# Fitting a helical minibinder to steroid Delta-isomerase

The surface this binder covers on steroid Delta-isomerase, an enzyme from Actinomycetes, spans a helix, several strands and the loops around them. It mixes aromatic and other nonpolar side chains with polar and charged ones. The binder, a 76-residue minibinder, lays two helices across it.

Target sequence: MTQKIRDTIERYVELVGSGPTQGIVDLYTEDATVEDPIGTPLRRGHEAIREFYSVFESLDRSTELRTDTVRIAGNHAAFMFDVVTVHGDQRFTVTPIDVMEFDEDGRIVRMRAYWNPEQDMRAEPA

Starting binder sequence: MSAGERERERRRIRRNLELFLKFLDELADESKRRIVAGKEMVKNGDVVEGKRMVKLSTIALKYFKESYEFRKPFVP

Predicted structure:
Amino acid sequence: MTQKIRDTIERYVELVGSGPTQGIVDLYTEDATVEDPIGTPLRRGHEAIREFYSVFESLDRSTELRTDTVRIAGNHAAFMFDVVTVHGDQRFTVTPIDVMEFDEDGRIVRMRAYWNPEQDMRAEPA
Amino acid sequence: MSAGERERERRRIRRNLELFLKFLDELADESKRRIVAGKEMVKNGDVVEGKRMVKLSTIALKYFKESYEFRKPFVP
């Protein structure tokens, strides 16, 4: 179980960077929820989740899991990763903490992302 | 933290937020252009991909505009 959860986290972070969007959606259960960042409207189900991740398809982006931050407890996990987006002459790095709950097959039931632009985003020349 | 350190931190946060808001605004403009391009594709017979582009770009436009408006009040 713990290894299934770790495998899902690693695959999730990879797919957020590389796509395809359907690969991300397939990691979620059919009634899963996403709240990203916390404080924005909750998205429920595969269609809403697909629409959310599809927004980023055209972006020049990459990701890196901070593996030493992964914490798994029962069917829950928290981890930090970097999302880097290059746009024009700027590089934006967002570093959220994601908190996830999983089903018995290691699929994501609930995802909540904690970040804000004041503290968890930086912009620098590309 | 000294008063000088607080002021430098405030300026850094403001600069980051301004660049982020500009980024969101540019992505919204790109989405608008993709909607126009997708409609043109449909007119020219590329109906399946044209409709897909219009749909996805409309979703993206809404997302970037809403993100912009949510964050704009927090620029110091």

None of these binders has been made or tested, so every structure and binding effect here is a prediction. Each design is a variant of the running best and is compared with it, and its changes carry forward only if it ranks higher.

## The target's strands and the edges of the site

How would you characterise the impact of the binder change F23Y on the bound state?

Result: The bound state is predicted to be essentially unaltered. F23, on binder helix 1, rests against target residues T85, H87 and F92. Tyrosine keeps the H87 and F92 contacts and hydrogen-bonds to T85. Among shifts elsewhere, binder E30 gains a hydrogen bond to target H87, while binder R34 loses one to target S58. The extra hydroxyl brings no clear advantage.

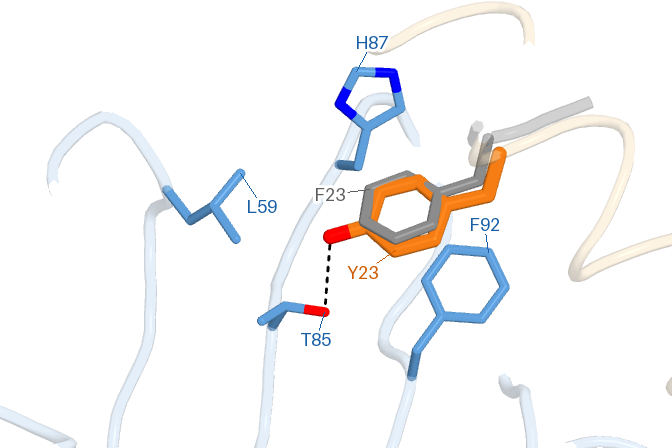
F23Y beside target L59, T85, H87 and F92, with the old side chain in gray, the new one in orange and target residues in blue. Dashes in these pictures mark polar contacts in a single prediction; the text follows the consensus of the predictions, so the two can differ.

Is the joint effect of N16G and K55T on affinity enhancing, neutral or detrimental?

Result: Neutral, as modelled. N16 on helix 1 only grazes target M121, R122 and A123, so glycine has little to give up. On helix 2, threonine removes the salt bridge from K55 to target E47, which suggests that this bridge is dispensable.

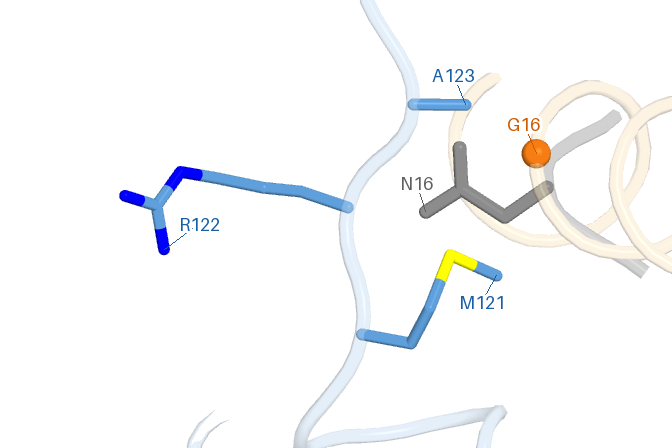
N16G beside target M121, R122 and A123.

Would F74Y make a stronger or a weaker binder?

Result: Neither; predicted binding is comparable to before. Either ring at this helix 2 position just brushes target E118, and the hydroxyl finds no steady partner. The starting design remains the running best.

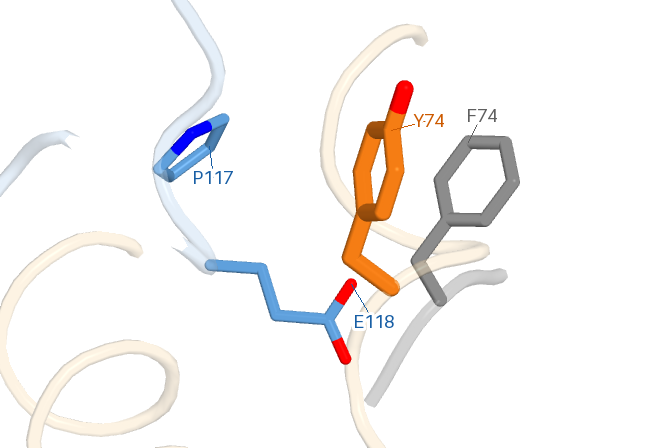
F74Y near target P117 and E118.

Should the F23M variant bind the target worse than the running best?

Result: No, it is predicted to bind better, and F23M carries forward. Methionine gives up target T85 but stays against H87 and F92. Elsewhere, binder N16 settles against target M121 and R122, and binder R71 reaches target W115. A flexible nonpolar chain may fit these strands more easily than a rigid ring, letting other parts of the binder sit closer.

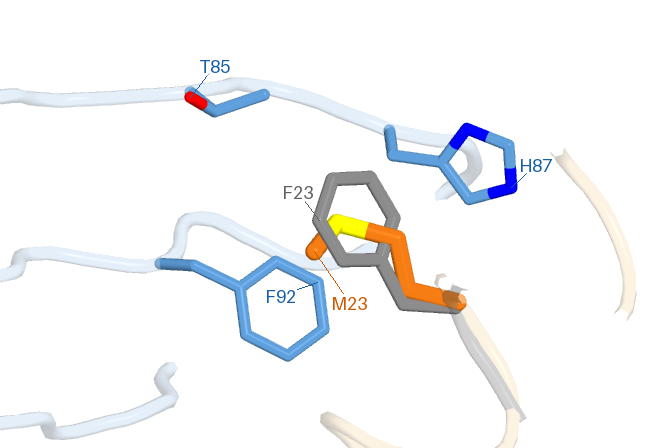
F23M with target T85, H87 and F92.

Does K55E strengthen binding to the target?

Result: No, computed binding stays about the same. In the running best, K55 on helix 2 makes only glancing contact with target E47, and glutamate has no lasting target contact. Tolerance of a charge reversal suggests that this position contributes little.

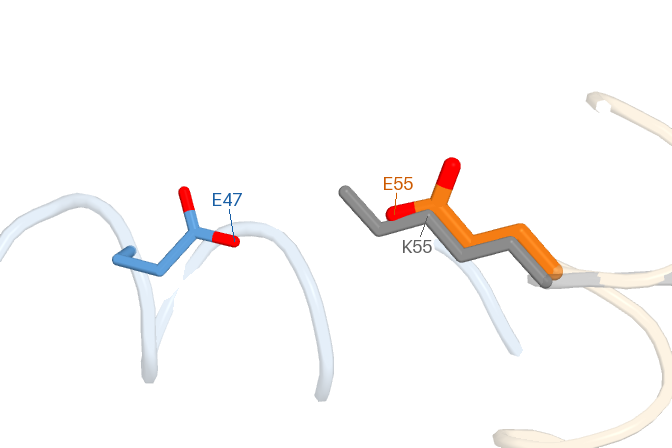
K55E near target E47.

Should E26D go into an affinity-maturation round?

Result: Optional; predicted binding seems unaffected. E26 on helix 1 hydrogen-bonds to target H87. Aspartate is one carbon shorter, yet keeps that bond and also lies against the histidine. Either acid appears to serve, and E26 stays.

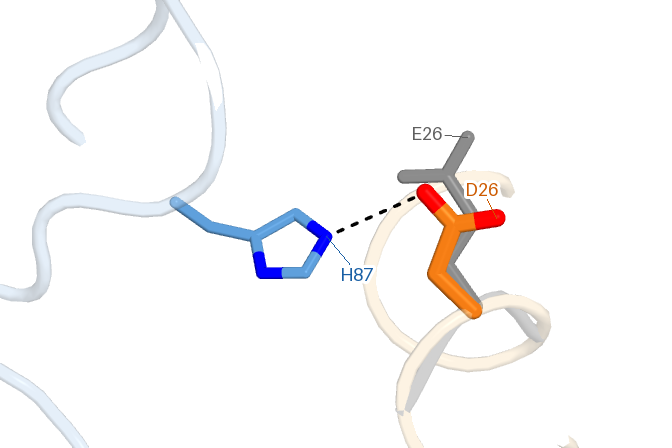
E26D beside target H87.

## Along the target's helix

What does Y63V do to the bound state?

Result: The modelled bound state is destabilised. Y63 on binder helix 2 spreads its ring across target F52, V55 and F56, whereas valine reaches only V55. Binder F74 also loses its packing with target E118. The likely cost is that a short side chain cannot cover this aromatic patch, and Y63 is kept.

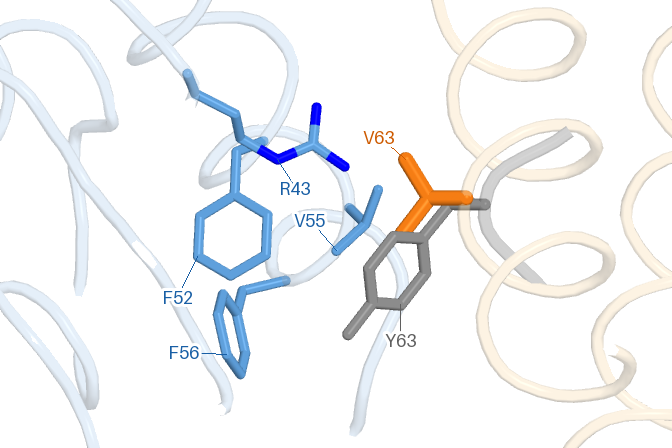
Y63V with target R43, F52, V55 and F56.

How would you classify the effect of A60L on affinity: enhancing, neutral or detrimental?

Result: Detrimental, by prediction. A60 on helix 2 sits against target V55. Leucine touches the same valine without adding a partner, and nearby binder Y63 loses contact with target F56. The extra bulk may crowd a spot where alanine already fits, so greater hydrophobicity need not help.

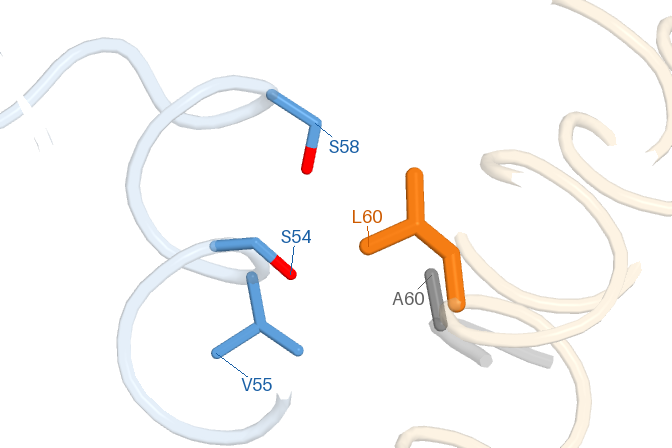
A60L beside target S54, V55 and S58.

With R34K, would you call the binder stronger or weaker?

Result: Neither; it is expected to bind much as before. In the running best, R34 on helix 1 only skims target S58, and lysine does likewise. The swap preserves both the positive charge and the marginal contact.

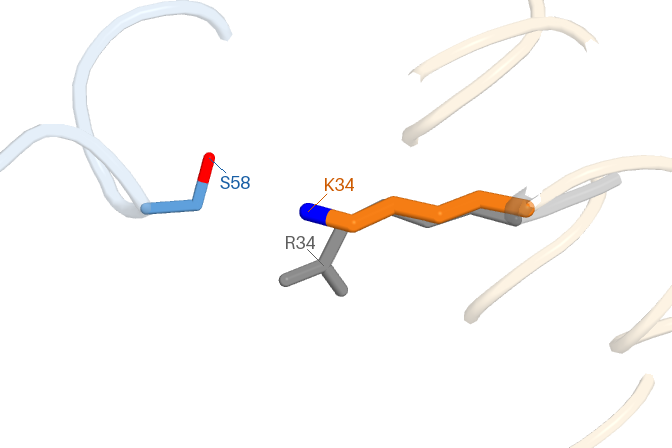
R34K near target S58.

## Across the site, from the target's C-terminal stretch to its helix

Would you expect the I13Y variant to bind worse than the running best?

Result: No, the prediction is about the same. I13 on helix 1 leans on target E118. Tyrosine keeps that contact and adds packing and a hydrogen bond with Q119, while binder N16 gains hydrogen bonds to the target backbone. However, binder N16, L17 and L19 lose contact with target R122, P117 and F92, respectively. The gains and losses may cancel.

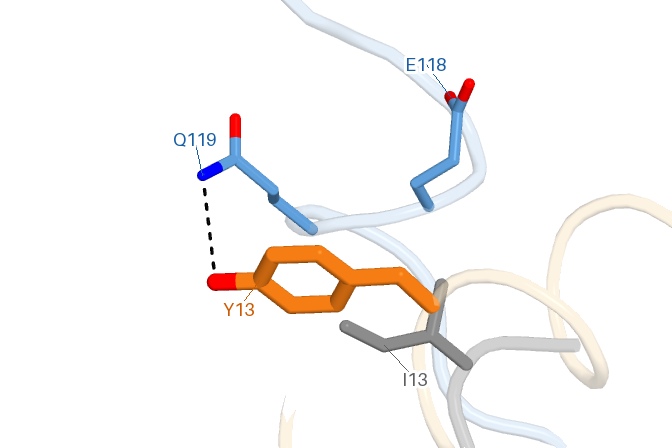
I13Y with target E118 and Q119.

Do M23V and F74R together strengthen binding?

Result: No, predicted binding is little changed. Valine at binder position 23 still meets target H87 and F92, consistent with a smaller nonpolar side chain being enough there. Arginine at 74 gives up the ring's contact with target E118, while binder N16 picks up contacts with that residue. Neither change is tried alone, and neither is kept.

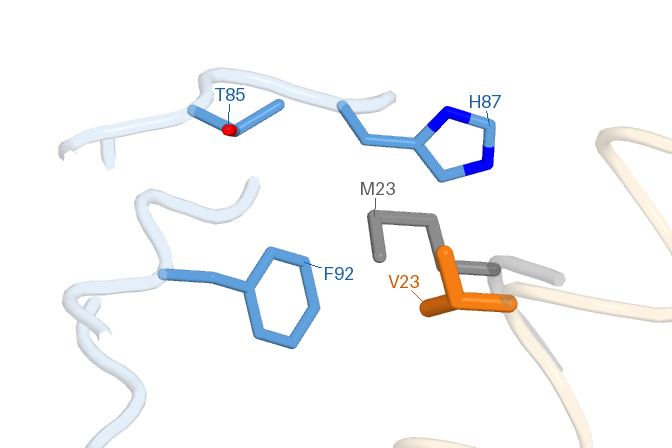
M23V beside target T85, H87 and F92.

Does the pair A60D and F74Y belong in an affinity-maturation round?

Result: Optional; binding seems unaffected in the model. On helix 2, aspartate trades alanine's packing against target V55 for faint contacts with S54, V55 and S58, and tyrosine loosens the contact with target E118. Binder Y63 again loses target F56, this time without a clear penalty, so that loss alone probably does not explain A60L.

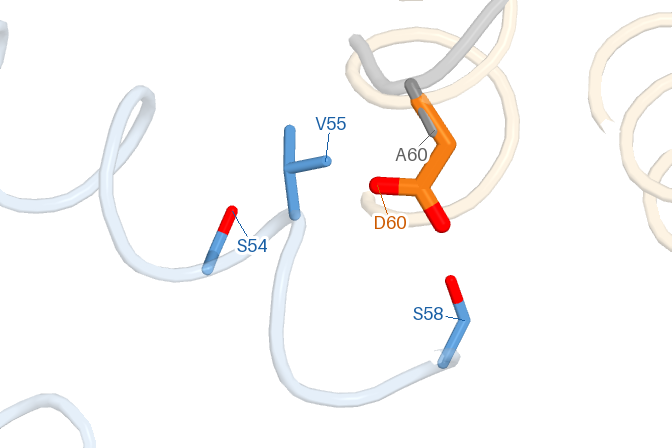
A60D with target S54, V55 and S58.

How does N16Y affect the bound state?

Result: Its predicted stability is about the same. In the running best, N16 on helix 1 already lies along target M121, R122 and A123. Tyrosine covers the same residues, so its larger surface recruits no new partner.

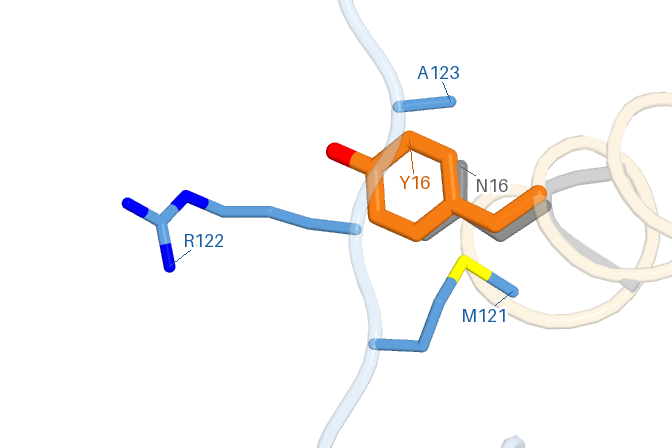
N16Y beside target M121, R122 and A123.

Taken together, are F20L and D25Q enhancing, neutral or detrimental for affinity?

Result: Neutral, as computed. F20 on helix 1 contacts target F92, W115 and M121. Leucine keeps M121 and meets P117 in place of the aromatic residues, so it still finds nonpolar company. Position 25, on the same helix, has no steady target contact with either side chain. The running best still carries only F23M.

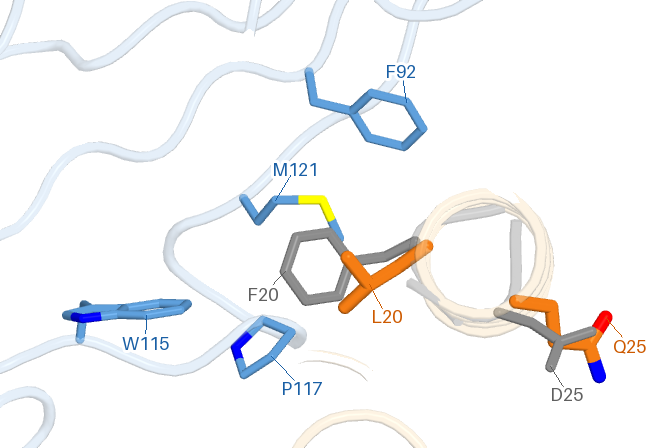
F20L and D25Q with target F92, W115, P117 and M121.

## Around the target's C-terminal strand and its neighbours

If N16D and L17F are both made, is the binder stronger or weaker?

Result: Stronger, according to the prediction, and both helix 1 changes carry forward. Aspartate lets go of target M121, stays against R122 and A123, and hydrogen-bonds to the A123 backbone. Its negative charge may also suit R122. Phenylalanine keeps leucine's contact with target P117 and extends to E118. The design improves even though binder R12 now lies against the similarly charged target R122. This comparison cannot divide the credit between the two changes.

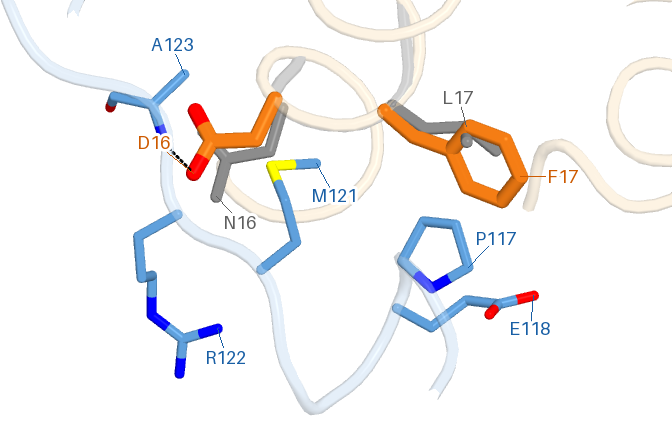
N16D and L17F with target P117, E118, M121, R122 and A123.

Should a variant with R12Y and M23S bind worse than the running best?

Result: Yes, it is predicted to bind far worse. On helix 1, tyrosine at 12 removes the like-charge pairing with target R122, but also loses the packing there. Serine at 23 still touches target F92 and replaces packing against H87 with a hydrogen bond. Binder E30 takes over from E26 in hydrogen-bonding to H87, and binder R71 leaves target W115. Losing nonpolar bulk at 23 is a plausible cause, although R12Y may share the blame. Both changes are dropped.

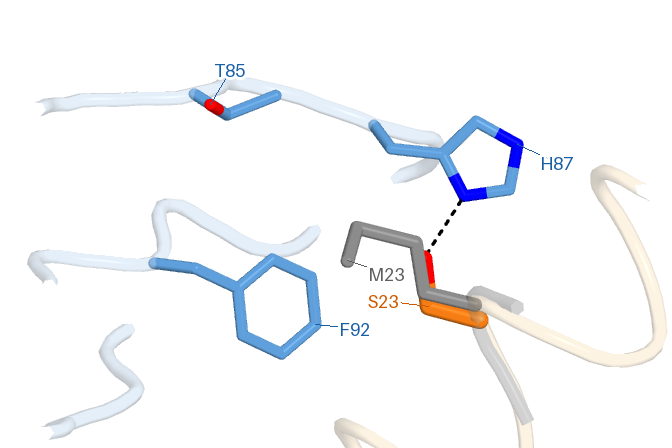
M23S beside target T85, H87 and F92.

Does R71N strengthen the binder's hold on the target?

Result: Yes, predicted binding strengthens, and R71N joins the running best. R71 on helix 2 lies against target W115 and P117. Asparagine keeps only P117, while neighbouring binder F70 gains a contact with target G39. A shorter, uncharged side chain may let this end of the helix settle against the target's loops.

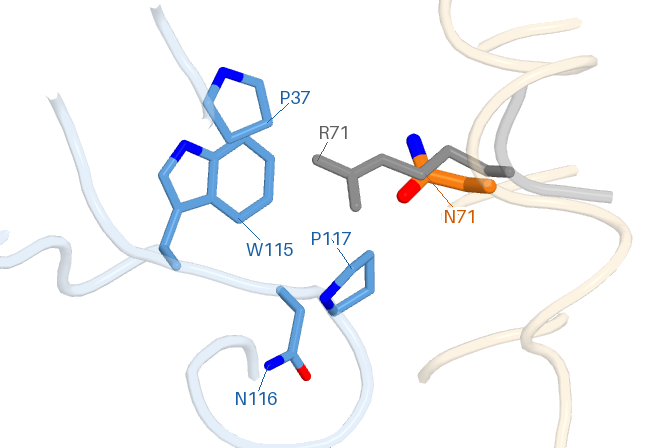
R71N with target P37, W115, N116 and P117.

Is D16F worth taking into an affinity-maturation round?

Result: No; it seems to undermine predicted binding. The ring on helix 1 touches more of the target, adding F92, P117 and M121 to R122 and A123, but the hydrogen bond to the A123 backbone disappears. Binder L19 shifts from target A123 to Q90, and binder F20 loses target W115. The added packing apparently fails to repay the lost polar contact and the disturbed neighbours, and D16 stays.

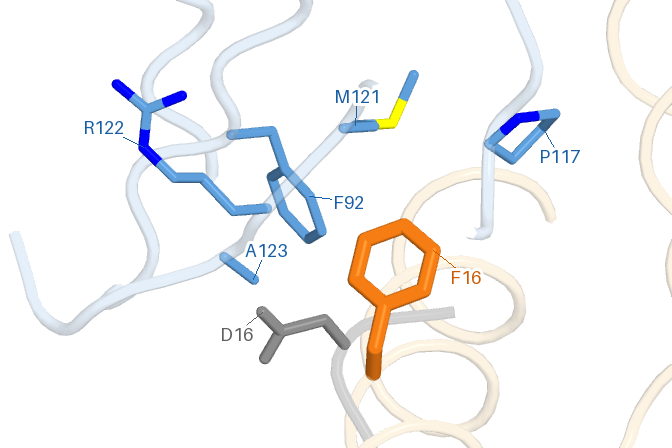
D16F with target F92, P117, M121, R122 and A123.

## The whole interface

The best design overall carries N16D, L17F, F23M and R71N. It ranks far above the starting design, and its interface is predicted with confidence.

Final binder sequence: MSAGERERERRRIRRDFELFLKMLDELADESKRRIVAGKEMVKNGDVVEGKRMVKLSTIALKYFKESYEFNKPFVP

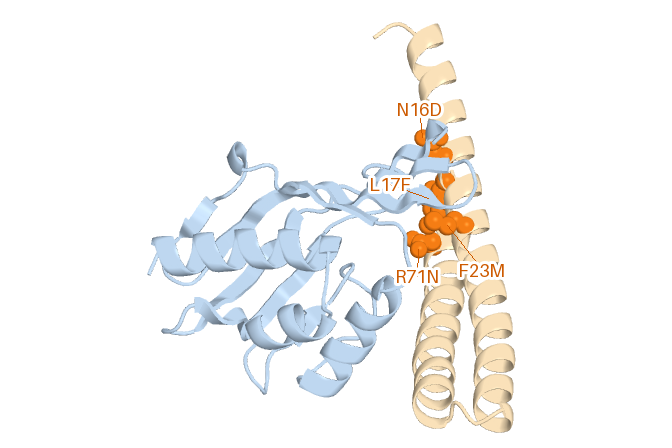
The final complex, with the target in pale blue, the binder in pale orange and the side chains that differ from the start as orange spheres.

On binder helix 1, the predictions favor nonpolar side chains flanked by polar contacts. Position 23 does best with a nonpolar, nonaromatic residue against target H87 and F92: methionine, or possibly valine. Binder F17 and F20 cover the region around target P117, with leucine apparently tolerated at 20. Aspartate at 16, favored in combination with F17, hydrogen-bonds to the backbone of target A123, and either acid at 26 can reach target H87.

On helix 2, they favor a large aromatic side chain at 63 over target F52, V55 and F56, a small residue at 60, and asparagine over arginine at 71 beside target P117. Binder positions 13, 34, 55 and 74 respond little to the changes tried.

The predictions argue against shrinking Y63 to valine, crowding position 60 with leucine, trading D16 for phenylalanine, or combining serine at 23 with tyrosine at 12. They favor covering this target's nonpolar patches with side chains sized to let their neighbours sit well too.